User: The target is a type I restriction modification DNA specificity domain-containing protein: MPEVRFPGFTAPWEQRKLGDFGKVAMNKRIFKNQTSDEGDVPFYKIGTFGGVADSYITKELFEEYKLKYPYPRKGDLLISASGSIGRVIEYSGKDEYFQDSNIVWLDHDNRLDNSFLKQFYNIIKWQGLEGSTIKRLYNKNILATKIDVPSISEQLRIGDFFQQFDSLIALQQRRIEHLELLKKGLLQQMFV

The starting design is an 83-residue minibinder: MSPEEITEGLRNWPNTTLESRAETSFAVLDELYKELKEEKKETKKKGDSKKDKKKIKSIDYQLRLINQIKKSFKIIFDFAMSR

Predicted complex (target, then binder):
Amino acid sequence: MPEVRFPGFTAPWEQRKLGDFGKVAMNKRIFKNQTSDEGDVPFYKIGTFGGVADSYITKELFEEYKLKYPYPRKGDLLISASGSIGRVIEYSGKDEYFQDSNIVWLDHDNRLDNSFLKQFYNIIKWQGLEGSTIKRLYNKNILATKIDVPSISEQLRIGDFFQQFDSLIALQQRRIEHLELLKKGLLQQMFV
Amino acid sequence: MSPEEITEGLRNWPNTTLESRAETSFAVLDELYKELKEEKKETKKKGDSKKDKKKIKSIDYQLRLINQIKKSFKIIFDFAMSR
């Protein structure tokens, strides 16, 4: 049971694994000879993810691969599997392409809402990093991650509430530390 | 609450009481609301430039967000304390 909860929800949250809802997906591999230093569609690698792309693919290649192979939908949560492991960026719907295996997303069914999942990703500690000197988030680690899940109605309520918080944080610079700490505390109380 | 008390309560959140968390939560938002109201007042004194009108609209939006969040705080904390 959450420490705090919106009224009208009484069912216990159910413990699941992320793998119960879907599979890890990634873009089809892009090889170096398919890229250029400038072009139509930005190609993000782990070092440029969340920033400014330094590599591009043609619009023609992008459209072919988007049609034939896995591609995220607007709102899907892209996860870095190496480098800044566990960094999450919401896919905006723009023409962009991402390095296979290093940038992935959970391709899940409708029992999870992305606005709720986004907040869960903000508070979890990823488990099962392999190797003593090289750290990477493997698909098996993502899928084995435990998540306590409420009904879809409650997920939407929680997601809407924290989206309002995130909007306020984005607009308010003078009090950013207090708002971020307050959000962190409330997430810890509201999520199982 | 003073700013120092707010910061301490936020940083020590897991070790605080539910009542203290509610008090701190409202204090954060009330201080921000007060500062935004003063900023709006000062922006109106400077004039009616396009830039100033845009800033006032942004402040008004933030004031509405704060009020919405405060309503949710009241709902959540009142319910939690009643259990």

How does it sit on the target?

Advisor: All structures and outcomes here are computed predictions, not measurements. The binder's three helices lie along a helical stretch of the target, roughly Phe161 to Met190, covering leucines and phenylalanines with polar contacts alongside. The binder also reaches the target's loop from Glu3 to Pro7.

User: What happens with binder Gln62 to Tyr?

Advisor: Gln62, in helix 3, lies against target Leu168 and Leu171 and hydrogen-bonds to Gln172. Predicted affinity decreases relative to the parent, meaning the best design so far. The variant has no reliable placement, but a rigid ring may fit poorly where the amide sits.

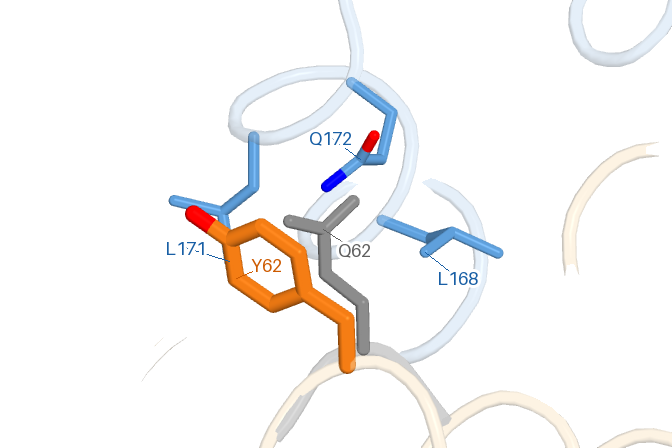
Binder Gln62 to Tyr, with the old side chain gray, the new one orange, and target Leu168, Leu171 and Gln172 blue. Dashes in these pictures mark polar contacts in a single prediction; the text follows the consensus of the predictions, so the two can differ.

User: And Leu10 to Arg with Phe77 to His?

Advisor: Leu10, in helix 1, contacts target His178, Leu181 and Leu182; Phe77, in helix 3, meets target Leu186. Predicted binding is reduced, and the pose is uncertain. Both edits bring polar groups to leucines, so either could be responsible.

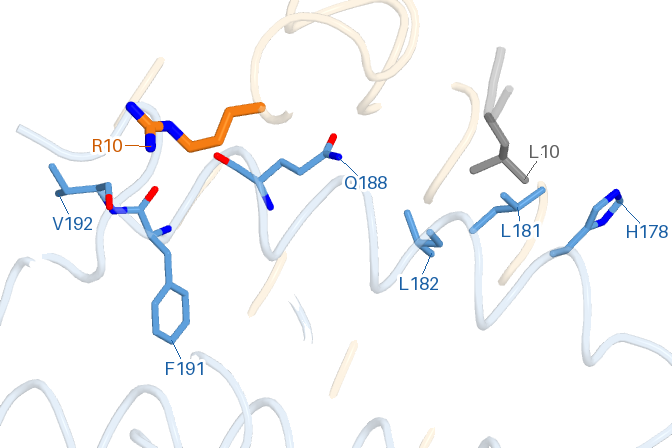
Leu10 to Arg, overlaid on the parent's pose, near target His178, Leu181 and Leu182.

User: What about Leu32 to Lys?

Advisor: Leu32, in helix 2, nestles among target Leu168, Gln172, Arg175 and Leu179. The variant is predicted to bind more weakly. Its contacts are unresolved, but burying a positive charge beside an arginine is probably costly.

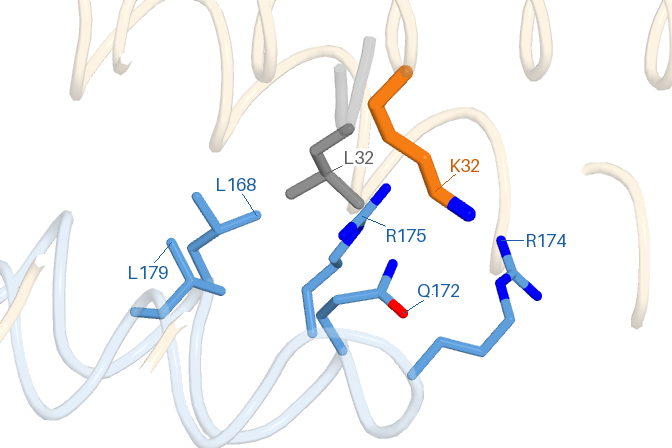
Leu32 to Lys, overlaid on the parent's pose, near target Leu168, Arg175 and Leu179.

User: Trp13 to Tyr with Gln62 to Leu?

Advisor: Trp13, in a binder loop, covers target Leu182, Gly185, Leu186 and Gln189, hydrogen-bonding to Gln189 and the Gly185 backbone. Gln62 bonds to target Gln172. Predicted affinity decreases, with no dependable pose. The smaller ring or the missing amide might explain it.

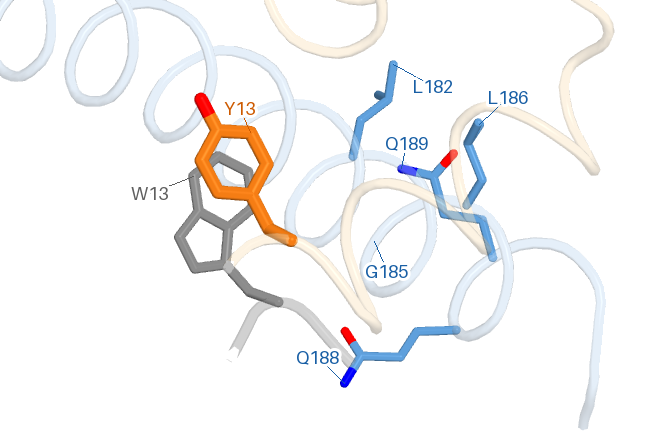
Trp13 to Tyr beside target Leu182, Gly185, Leu186 and Gln189.

User: How does Gln62 to Val fare?

Advisor: This replaces the side chain spanning target Leu168, Leu171 and Gln172. Predicted binding is reduced. No clear arrangement emerges, though valine is short, cannot make the hydrogen bond and suits helices poorly, any of which may matter.

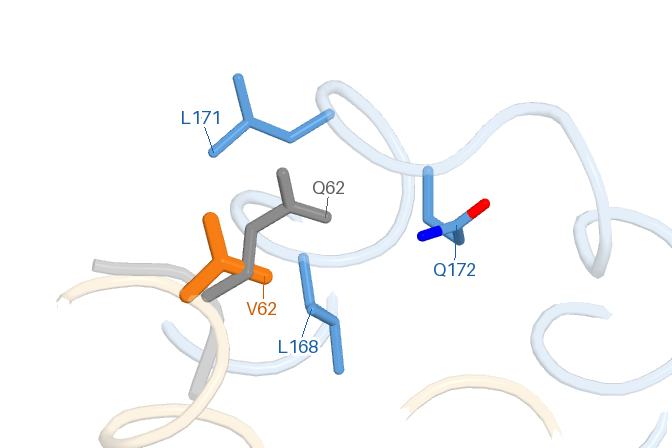
Gln62 to Val, overlaid on the parent's pose, near target Leu168, Leu171 and Gln172.

User: Leu29 to Tyr with Phe77 to Leu?

Advisor: Leu29, in helix 2, grazes target Leu168 and Leu179, while Phe77 rests on target Leu186. The variant is predicted to bind more weakly and cannot be placed reliably. Crowding at 29 and poorer packing at 77 are both possible.

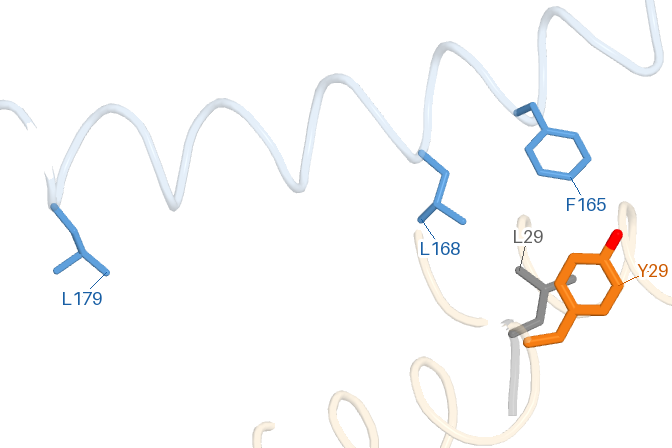
Leu29 to Tyr near target Phe165, Leu168 and Leu179.

User: Ile6 to Ser with Gln62 to Met?

Advisor: Ile6, in helix 1, leans on target His178, and Gln62 has its bond to target Gln172. Predicted affinity decreases, leaving the geometry uncertain. Serine offers less packing surface and methionine lacks the amide; either may contribute.

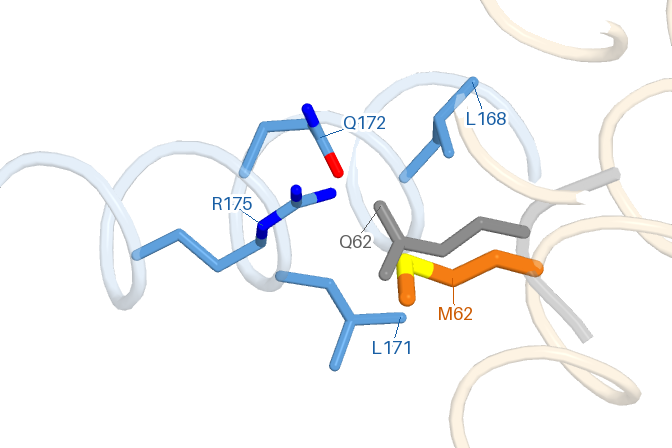
Gln62 to Met beside target Leu168, Leu171 and Gln172.

User: What about Gln68 to Asn?

Advisor: Gln68, in helix 3, hydrogen-bonds to target Gln164. Predicted affinity increases greatly, and this variant becomes the parent. Asn68 keeps the bond, while binder Ile76 loses contact with target Phe161. A shorter amide may sacrifice less freedom on binding, but the contacts do not explain so large a gain.

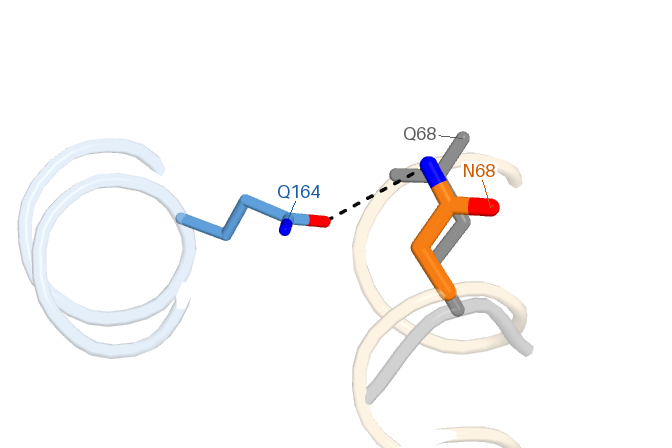
Gln68 to Asn beside target Gln164.

User: And Arg21 to Val?

Advisor: Arg21, in helix 2, forms a salt bridge with target Glu3 and touches target Gln189. Predicted binding is sharply reduced, with no trustworthy pose. Valine has neither the charge nor the reach for that bridge, a likely cause.

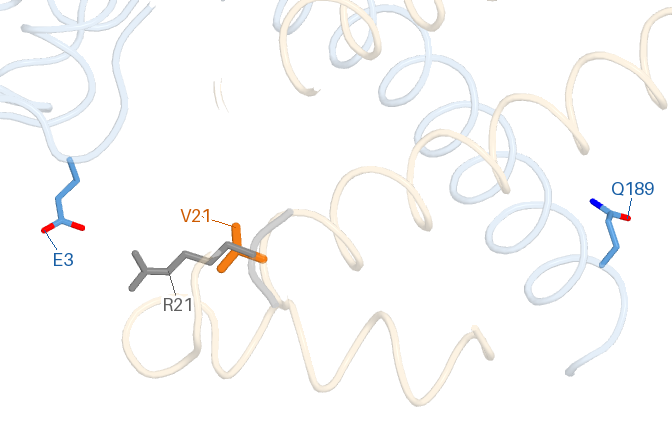
Arg21 to Val near target Glu3 and Gln189.

User: Arg11 to Met with Gln62 to Phe?

Advisor: Arg11, in helix 1, pairs with target Glu177, and Gln62 bonds to target Gln172. This variant is predicted to bind far more weakly. Its placement is unclear; neither replacement can make the original polar contact, but their effects cannot be separated.

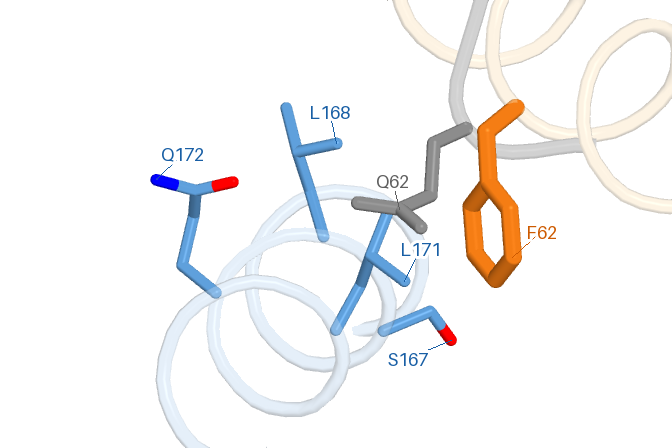
Gln62 to Phe among target Ser167, Leu168, Leu171 and Gln172.

User: What does Glu35 to Gln do?

Advisor: Glu35, in helix 2, forms salt bridges with target Arg174 and Arg175. Predicted affinity decreases steeply. Gln35 only brushes Arg175, and binder Ile76 loses contact with target Val4. Since glutamine is nearly the same size, the negative charge appears to be what matters.

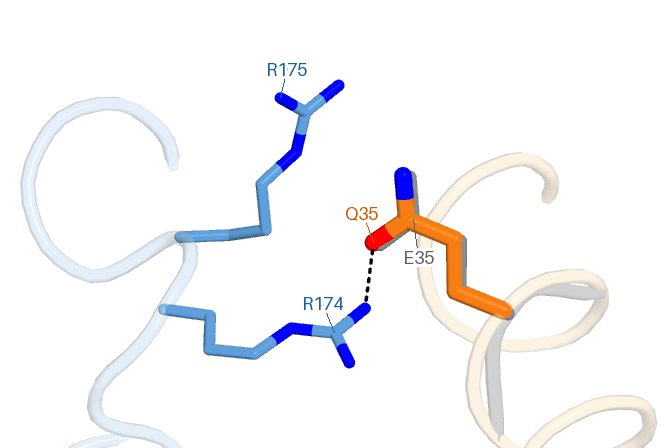
Glu35 to Gln beside target Arg174 and Arg175.

User: Phe77 to Tyr with Phe79 to Tyr?

Advisor: In this parent's helix 3, Phe77 just grazes target Leu186, while Phe79 lies on target Phe6 and Pro7. Predicted binding is improved, and both edits carry forward. Tyr77 hydrogen-bonds to target Gln189, Tyr79 keeps its loop contacts, and binder Ala80 meets target Val4. Binder Trp13 loses its bond to target Gln189 and its contact with Leu186, and binder Arg21 leaves Gln189. The hydroxyl at 77 may help, but neither edit is tested alone.

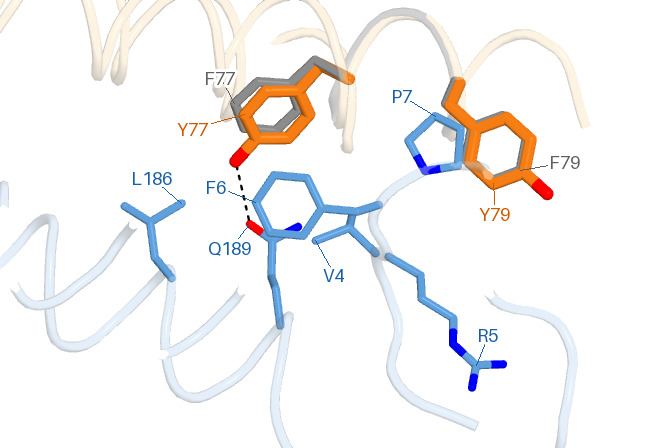
Phe77 to Tyr and Phe79 to Tyr with target Phe6, Pro7, Leu186 and Gln189.

User: How does Arg21 to Val fare on this parent?

Advisor: Arg21 now has only its salt bridge to target Glu3. Predicted affinity again decreases greatly, without a settled pose. That suggests the bridge matters more than the earlier contact with target Gln189.

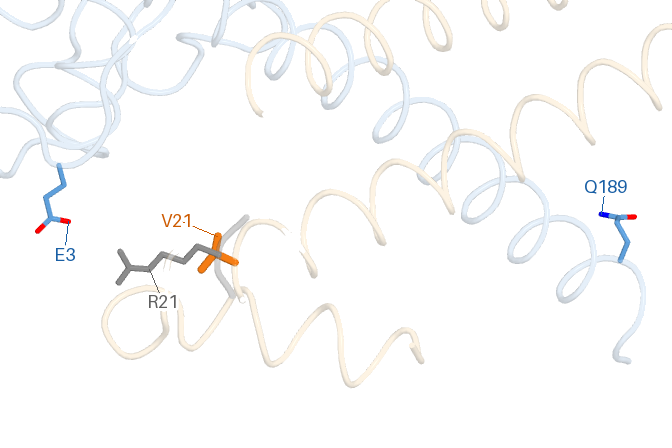
Arg21 to Val with target Glu3 and Gln189.

User: And Arg21 to Lys?

Advisor: The edit changes the positive group facing target Glu3. The variant is predicted to bind much more weakly. Yet Lys21 keeps the bridge and touches target Gln189, as does binder Tyr77, and binder Ile76 gains target Val4 and Met190. These contacts do not explain the drop; arginine's reach and broad guanidinium group may matter beyond charge.

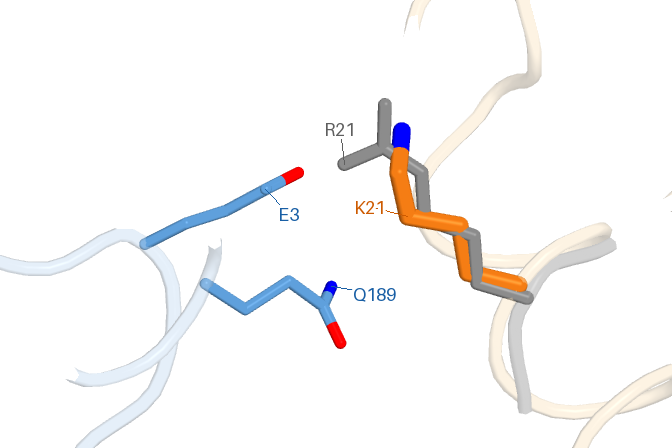
Arg21 to Lys beside target Glu3 and Gln189.

User: Arg11 to Lys with Glu35 to Arg?

Advisor: Here Arg11 pairs with target Glu177, and Glu35 with target Arg175. Predicted binding is greatly reduced. Both bridges vanish: Lys11 only skims target Glu177 and Leu181, and Arg35 hardly reaches target Gln172. Binder Trp13 regains target Leu186, while binder Ala80 loses target Val4. Charge repulsion at 35 is plausible, though the shorter lysine may contribute.

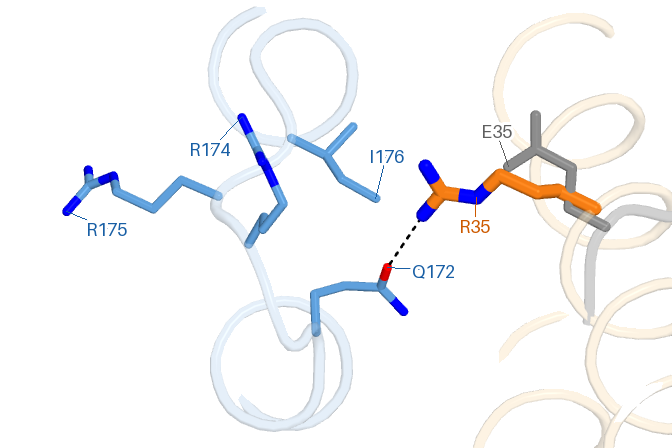
Glu35 to Arg near target Gln172, Arg174 and Arg175.

User: Ile69 to Asn with Tyr77 to His?

Advisor: Ile69, in helix 3, sits against target Phe161, Gln164 and Phe165, and Tyr77 bonds to target Gln189. Predicted affinity decreases sharply, and the new contacts are uncertain. Asparagine probably suits the aromatic patch poorly, and histidine may fall short of Gln189.

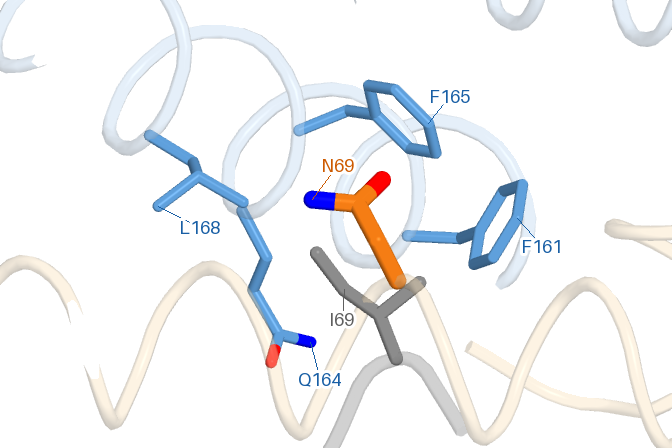
Ile69 to Asn, overlaid on the parent's pose, near target Phe161, Gln164 and Phe165.

User: What about Pro3 to Glu?

Advisor: Pro3, early in helix 1, lightly touches target His178. The variant is predicted to bind more tightly and becomes the parent. The binder's new Glu3 forms a salt bridge with target Arg175, which probably outweighs binder Ala80 losing contact with target Val4.

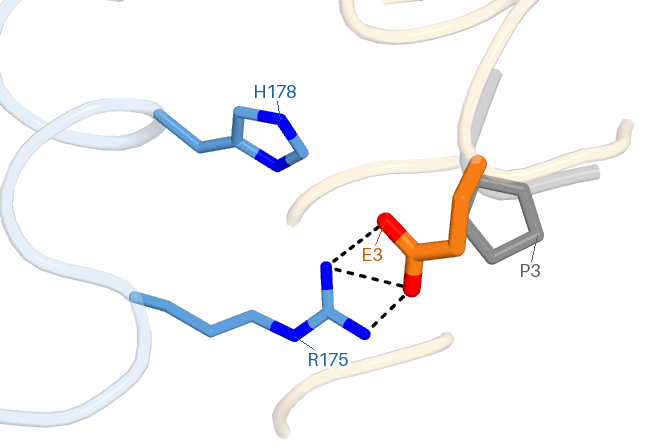
Binder Pro3 to Glu beside target Arg175 and His178.

User: Which design is best overall, and what does this target want?

Advisor: The best combines Pro3 to Glu, Gln68 to Asn, Phe77 to Tyr and Phe79 to Tyr. Its predicted binding is greatly improved over the start, with a confidently modelled interface.

Its sequence is: MSEEEITEGLRNWPNTTLESRAETSFAVLDELYKELKEEKKETKKKGDSKKDKKKIKSIDYQLRLINNIKKSFKIIYDYAMSR

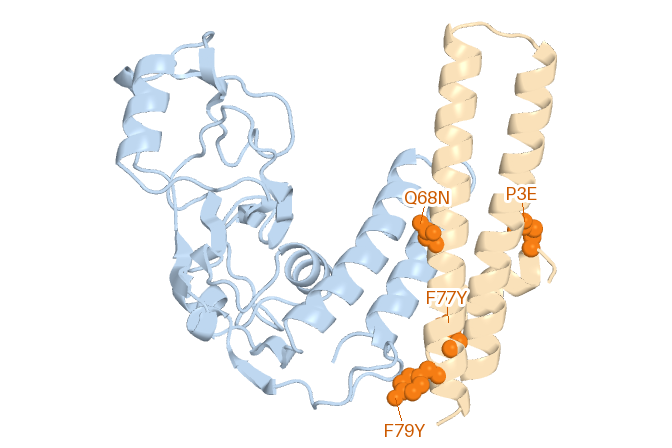
The final complex, with the target pale blue, the binder pale orange and side chains that differ from the start as orange spheres.

The predictions favor a hydrophobic center, with binder Leu10, Trp13, Leu32 and Ile69 covering the target's leucines and phenylalanines. Of these, only Leu32 is edited alone. Binder Leu65 and Phe73 share that surface but are untested.

Around it, they favor specific charges on the binder: arginine at 21 for target Glu3, and glutamates at 3 and 35 for target Arg175. Arginine at 11 pairs with target Glu177, though its evidence comes from combined edits. They also favor glutamine at 62 for target Gln172, asparagine at 68 for target Gln164, and tyrosines at 77 and 79 together, facing target Gln189 and the Phe6 and Pro7 loop.

They argue against polar or charged groups in the hydrophobic center, aromatic or nonpolar replacements at 62, and removing the negative charge at 35. Even a conservative edit needs care, since lysine at 21 keeps the salt bridge yet greatly lowers predicted affinity.